The target was a maleylpyruvate isomerase N-terminal domain-containing protein from a Caldilineaceae bacterium. Its site was a mostly helical surface, with Tyr67, Pro68 and Trp72 lying between a proline-rich loop and polar residues such as Arg60 and Asn119.

Target sequence: MMTITTTTQLQTAQLQTVQELSNRFVALNQAVLAFVRACSPTQWQAITAAEGWPVGVTARHIAVAHYPVIEWVRMIVNGQPLPPVTMDNVDQLNAQHAESHALCTQEEVCELLATNSANVVAYLQSLPPIALAGQGYLKLFESEISAEQLFVAVLLDGVANHFNSIKAAV

Starting minibinder, 81 residues: MKSEVARRAYEEIARRIESGEVSINNYEQWRRSVEEVLAEFGVSPQKASQAYFLLIVLQDYFLDDLEKAFEAAFEELEELE

Co-folded model of the target and the binder:
């Protein structure tokens, strides 16, 4: 009895952890989407203090980051070595994104948020509970990182920081 | 041509998109198609996954110019070897 109960409790805790991450991601992404829909044209063009980008570009950056980050999570889960991406690589990509997409629209960003977030949720729902503990080496941080730590750091905390930045700019 | 594999992979992927076999808006379908095509050209599973990751970053960078994105992804991988 005690062994069976203990195993069930551990499995339940793992499932609740995956469900908690999914719930937090959905809530955050829905809040970002609502903000994007509510922006006036003047607010859309306001410049964020931290990023130095228009609100629209910053919101687009949130939306498009979902794709490569969830792929990193998948690579860790599958035991695949991550590409050795550096901070300089990320900074260059972000600067180019800001130049290339300076004229992005609210409609475009809403669509990206919806499409990309749906793919993230679908992937999370496919994961076995123990997969989140898997670790890989991430050159960006020069350290081992778990799939859970990467998801939280970028898709929750990182997104929340950008979201706070665009909220403060309007 | 530094990226003959990239050129051939792009040509096959472009054909699959045109035929409706693959959509870039479905992450699993896109990943599987890219990795399958790269395997056909002898790319190891490890390199194929890294190439795919670089591709999805770079396709947005090049405004969905997939040919340029494939070339850039493989050029970056060669520099990492």
């Amino acid at each position: 009895m005690m062994t069976i109960t203990t195993t069930t409790q551990l499995q339940t805790a793992q499932l609740q952890t995956v469900q908690e991450l999914s719930n937090r991601f959905v809530a955050l992404n829905q809040a970002v989407l609502a903000f994007v829909r509510a922006c006036s044209p003047t607010q859309w063009q306001a410049i964020t203090a931290a990023e130095g980008w228009p609100v629209g570009v910053t919101a687009r950056h949130i939306a498009v980051a979902h794709y490569p980050v969830i792929e990193w999570v998948r690579m860790i889960v599958n035991g695949q070595p991550l590409p050795p991406v550096t901070m300089d690589n990320v900074d260059q990509l972000n600067a180019q994104h800001a130049e290339s997409h300076a004229l992005c629209t609210q409609e475009e960003v809403c669509e990206l948020l919806a499409t990309n977030s749906a793919n993230v949720v679908a992937y999370l729902q496919s994961l076995p509970p123990i997969a989140l503990a898997g670790q890989g080496y991430l050159k960006l941080f020069e350290s081992e990182i778990s799939a859970e730590q990467l998801f939280v750091a970028v898709l929750l905390d990182g997104v929340a920081n950008h979201f706070n930045s665009i909220k403060a700019a309007v | 041509m530094k990226s003959e594999v990239a050129r051939r992979a792009y040509e096959e992927i472009a054909r699959r998109i045109e035929s409706g076999e693959v959509s870039i808006n479905n992450y699993e379908q896109w990943r599987r198609s890219v990795e399958e095509v790269l395997a056909e050209f002898g790319v190891s599973p490890q390199k194929a996954s890294q190439a795919y990751f670089l591709l999805i970053v770079l396709q947005d960078y090049f405004l969905d110019d997939l040919e340029k994105a494939f070339e850039a992804a493989f050029e970056e991988l060669e520099e990492l070897e």

All structures and binding effects here were computed from modelled interfaces, and none was measured. Each trial made one or more swaps in the template, the best binder so far.

The first trial was Y27H. Binder Tyr27 lay against target Tyr67, Ile70, Asn116 and Asn119, hydrogen-bonding to Asn116. Basically, the swap pushed predicted binding downward. No reliable pose emerged, perhaps because the smaller, more polar histidine covered this patch poorly.

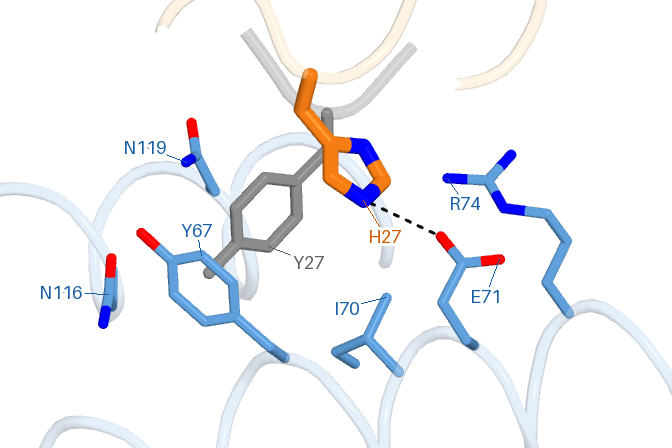
Y27H near target Tyr67, Ile70, Asn116 and Asn119, with the old side chain gray, the new one orange and target residues blue. Throughout, dashed lines are the polar contacts of just the one model drawn; only those that persist from model to model count as bonds in the text.

The next trial paired F53Y with Y61M. Binder Phe53 nestled among target Pro68, Glu71, Trp72 and Pro83, while Tyr61 touched target Gln96. Following these swaps, the modelled complex showed impaired binding, and its arrangement was uncertain. Burying a hydroxyl at 53 or losing the ring at 61 could each have been responsible.

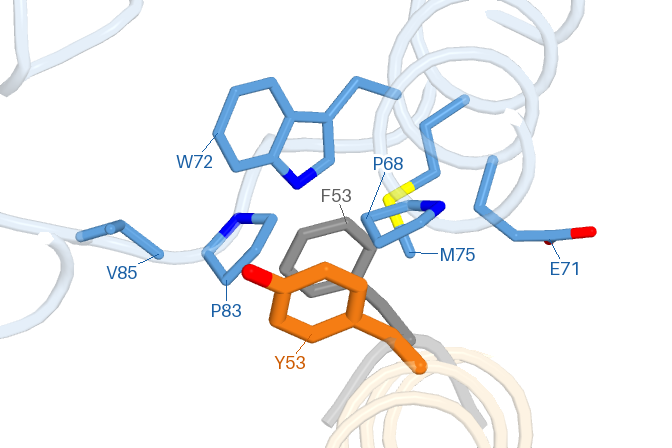
F53Y among target Pro68, Glu71, Trp72 and Pro83.

Y61M was then combined with R31K. Binder Arg31 rested against the similarly charged target Arg74, and Tyr61 against target Gln96. This binder was predicted to bind far less avidly than the template, with no trustworthy pose. Sharing Y61M with the previous trial cast suspicion on methionine, though it was never tested alone.

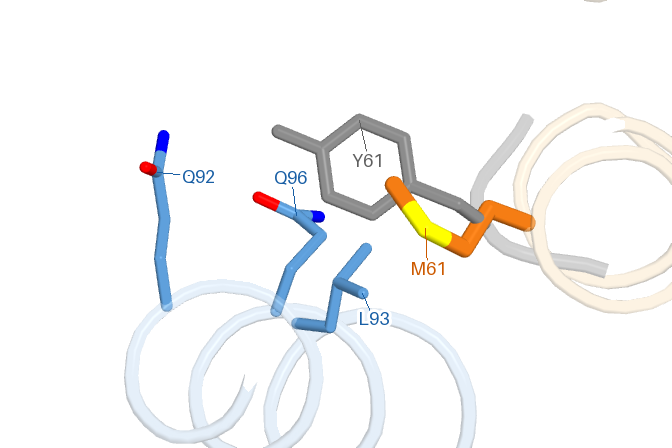
Y61M near target Gln92, Leu93 and Gln96, with the variant laid onto the earlier design's pose.

Y27F removed the hydroxyl from binder Tyr27, the hydrogen-bond partner of target Asn116. The swap pushed predicted binding upward, and this design became the template. Phe27 kept the same packing partners and made a backbone hydrogen bond to target Asn119, while binder Asp60 lost its backbone bond to target His101. The ring probably mattered more than the hydroxyl, which must shed water to enter an interface.

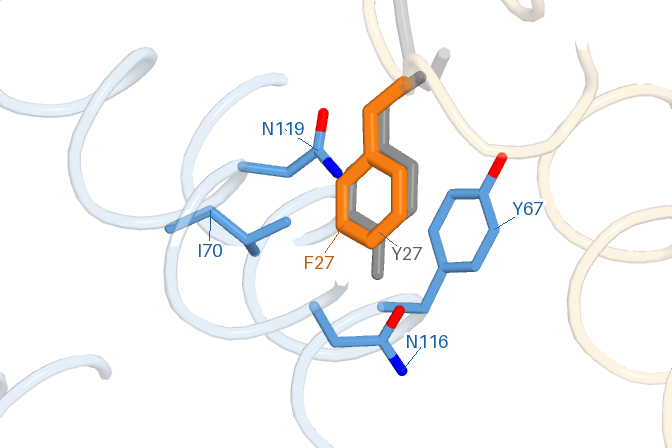
Y27F beside target Tyr67, Ile70, Asn116 and Asn119.

N25S and L54F came together. Binder Asn25, in a loop, touched target Thr115 and made a backbone hydrogen bond to target Asn119; Leu54 had no lasting contact. Following the pair, the complex showed improved computed binding, and both were carried forward. Ser25 kept the bond but left Thr115, while Phe54 reached target Pro83. Aromatic rings pack well on proline, although neither swap could be credited separately.

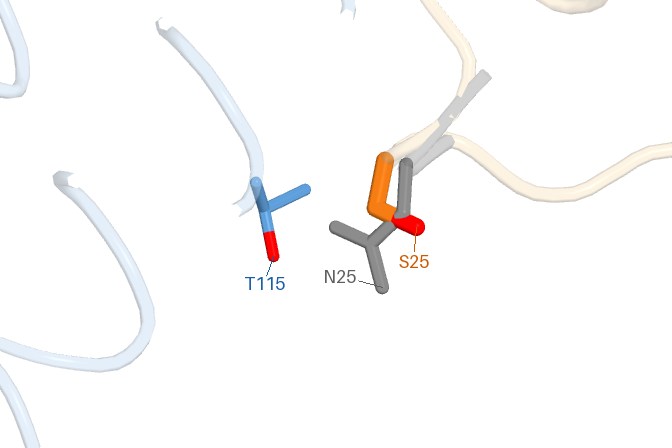
N25S beside target Thr115.

D60H replaced binder Asp60, which formed a salt bridge with target Arg60. The variant was expected to bind much less avidly than the template. It could not be placed reliably, suggesting that in this setting histidine did not make up for the lost charge pairing.

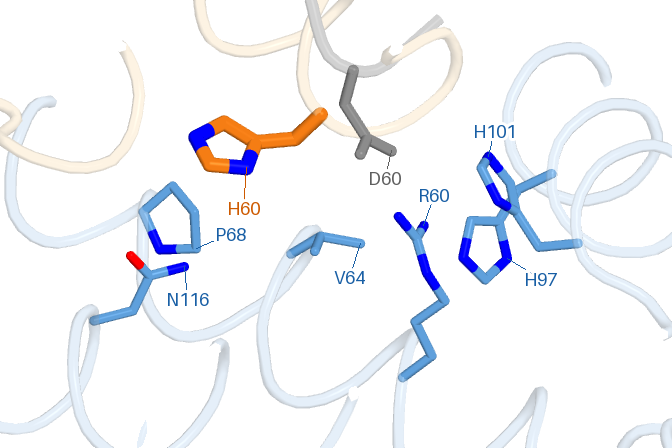
D60H near target Arg60, Val64, His97 and His101.

Another trial joined I56A with D60E. Binder Ile56 pressed against target Tyr67, Pro68 and Glu71, and Asp60 paired with target Arg60. Together the swaps pushed predicted binding sharply downward, leaving no dependable pose. Alanine may have left a cavity, or the longer glutamate may have misplaced its charge.

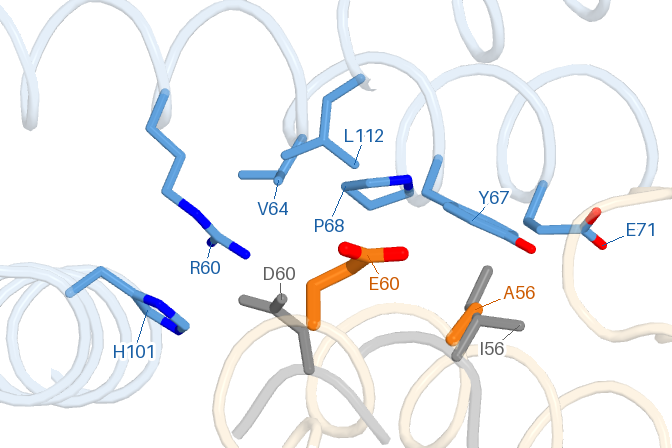
D60E and I56A near target Arg60, Tyr67, Pro68 and Glu71.

W30Y changed binder Trp30, which only grazed target Tyr67. Following the swap, the modelled complex showed improved binding, and Tyr30 joined the template. It too merely brushed Tyr67, so the contacts did not explain the gain.

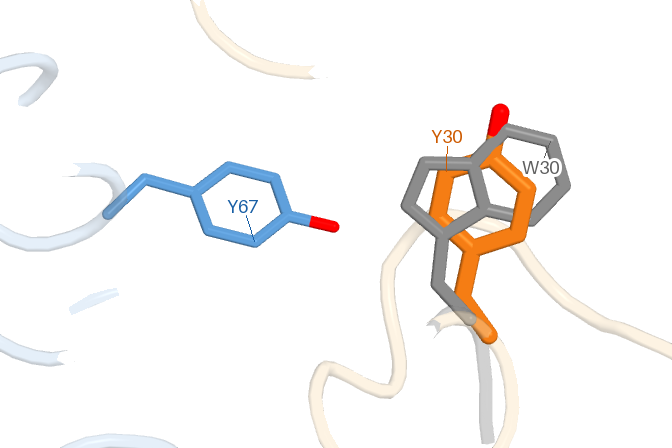
W30Y beside target Tyr67.

F27Y was tried with A51L. Binder Phe27 covered target Tyr67, Ile70, Asn116 and Asn119, whereas Ala51 had no regular partner. This binder was predicted to bind far less avidly than the template. Tyr27 hydrogen-bonded to target Tyr67 and Asn116 but left Ile70, and Leu51 found no partner. Binder Ile24 and Ser25 lost backbone bonds to the target, while Ser49 and Gln50 gained contacts around target Met75 and Leu82. That shift fitted the earlier preference for Phe27, though A51L may have contributed.

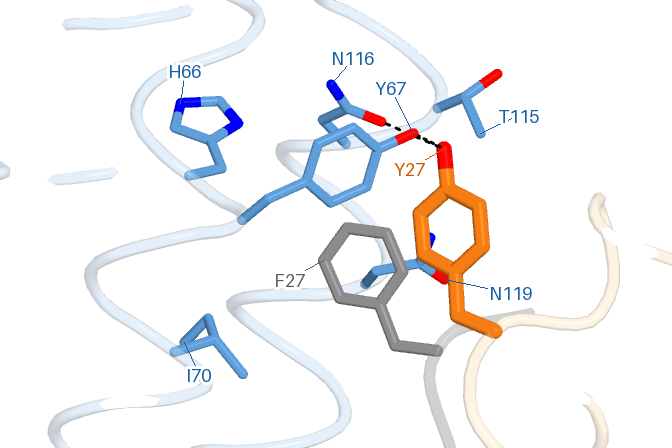
F27Y near target Tyr67, Ile70, Asn116 and Asn119.

S33T and L63I followed. Binder Ser33 made no persistent contact, and the loop residue Leu63 skimmed target Ser100 and His101. Basically, the pair pushed computed binding downward. Thr33 stayed out of contact, Ile63 settled against target His101, and binder Tyr61 picked up target His97. The added contacts left the decline unexplained, though both new side chains branch near the backbone and might have strained it.

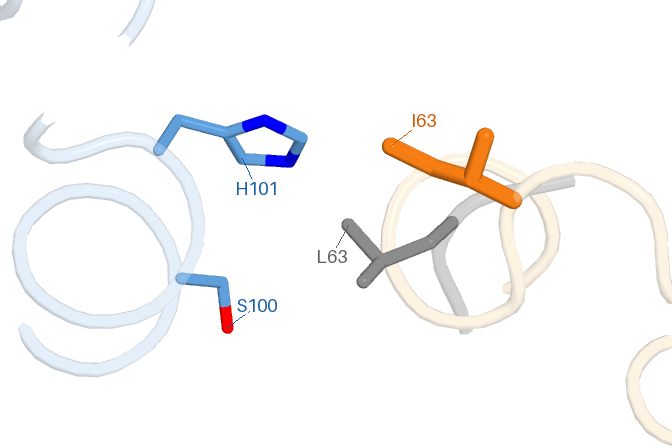
L63I beside target Ser100 and His101.

Q46W and S49R faced the target's proline-rich loop, where binder Gln46 touched Pro81 and binder Ser49 hydrogen-bonded to Gln80. Following these swaps, the complex showed severely impaired predicted binding, with no convincing pose. Either larger side chain could have crowded the loop, and Arg49 might have been repelled by target Arg74.

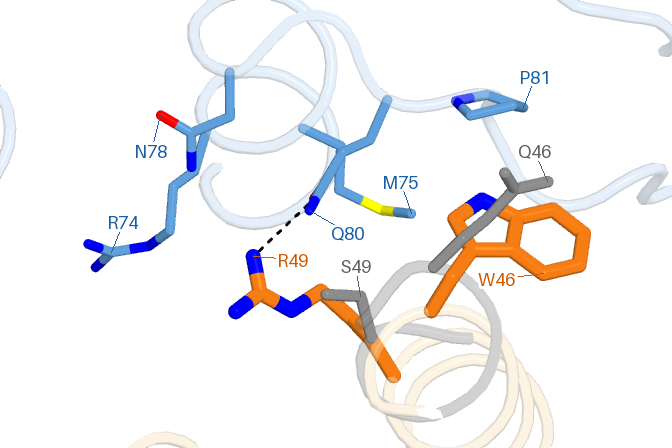
S49R and Q46W near target Arg74, Gln80 and Pro81.

D60H returned alongside L63Y. In this template, binder Asp60 had its salt bridge to target Arg60 and a backbone bond to target His101, which Leu63 lightly touched along with Ser100. The variant was expected to bind more avidly than the template, and replaced it. His60 made a backbone hydrogen bond to target Arg60 and both packed against and hydrogen-bonded to target Tyr67. Tyr63 had no steady partner, but binder Tyr61 gained target Val64, His97 and a backbone bond to His101. Meanwhile, binder Phe27 left target Ile70, and Ile24 lost its backbone bond to target Tyr67. Since D60H alone had fared badly, histidine probably depended on its surroundings, whether Tyr63 or the Tyr30 acquired in between.

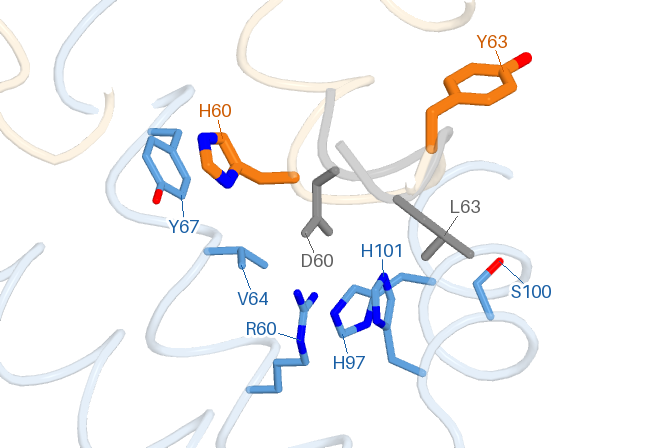
D60H and L63Y near target Arg60, Tyr67, Ser100 and His101.

F53M altered binder Phe53, by then enclosed by target Pro68, Trp72, Met75, Pro83 and Val85. The swap drove predicted binding steeply downward, and no credible pose remained. This pocket apparently suited a rigid, nonpolar ring better than a flexible chain, consistent with the earlier decline involving tyrosine.

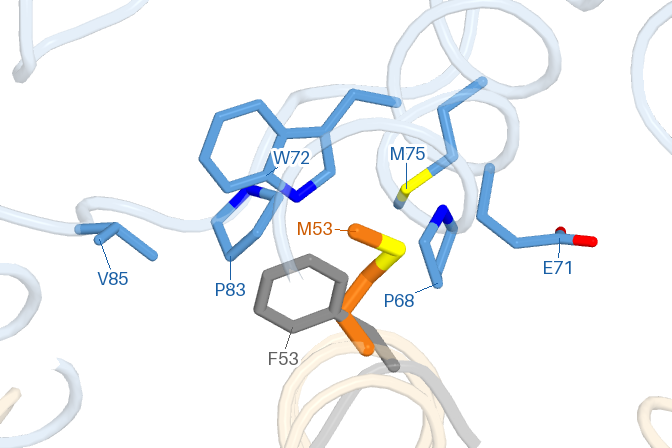
F53M among target Pro68, Trp72, Met75, Pro83 and Val85.

Y61W enlarged binder Tyr61, which lay against target Val64, Pro68, Leu93 and His97 and made a backbone bond to His101. Following the swap, the modelled complex showed greatly impaired binding. Trp61 kept all those partners, so the contacts offered no explanation; its bulkier ring may have fitted awkwardly.

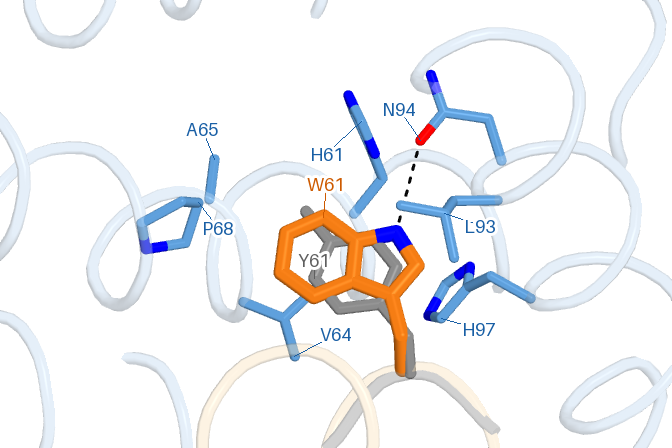
Y61W near target Val64, Pro68, Leu93 and His97.

I56L changed only the branching of binder Ile56, which leaned on target Tyr67. This binder was predicted to bind much less avidly than the template, and its placement was unreliable. Together with the alanine trial, that suggested isoleucine's shape mattered beyond its hydrophobicity.

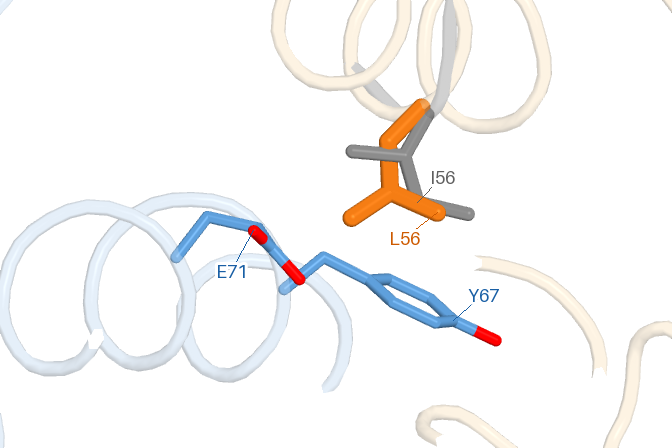
I56L beside target Tyr67 and Glu71.

The best design overall carried N25S, Y27F, W30Y, L54F, D60H and L63Y. Its predicted binding was far better than the starting design's, and its interface was modelled with confidence.

Final sequence: MKSEVARRAYEEIARRIESGEVSISNFEQYRRSVEEVLAEFGVSPQKASQAYFFLIVLQHYFYDDLEKAFEAAFEELEELE

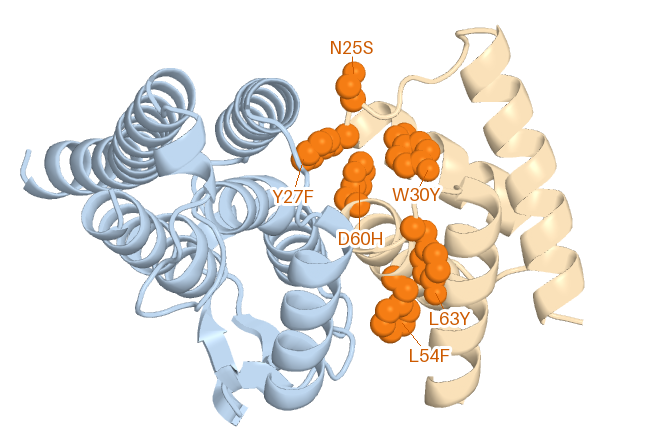
The whole final complex, with the target pale blue, the binder pale orange and side chains differing from the start shown as orange spheres.

Against this target, the predictions favored closely fitted rings and hydrophobic side chains. The binder's core contacts were Phe27 over target Tyr67 and Asn116, Phe53 in the pocket lined by target Pro68 and Trp72, Ile56 on target Tyr67, and Tyr61 between target Val64, Leu93 and His97. Around them, binder Phe54 met target Pro83, while the small, polar Ser25 and Ser49 bonded to target Asn119 and Gln80. Tyrosine was preferred to tryptophan at binder position 30. Position 60 suited aspartate paired with target Arg60, or histidine when Tyr30 and Tyr63 accompanied it.

The predictions disfavored more polar rings at binder position 27, methionine at 53, leucine at 56, tryptophan at 61, and added bulk at 46 and 49 together. At the core positions, even conservative swaps could be costly, so matching shape appeared to matter as much as matching chemical class.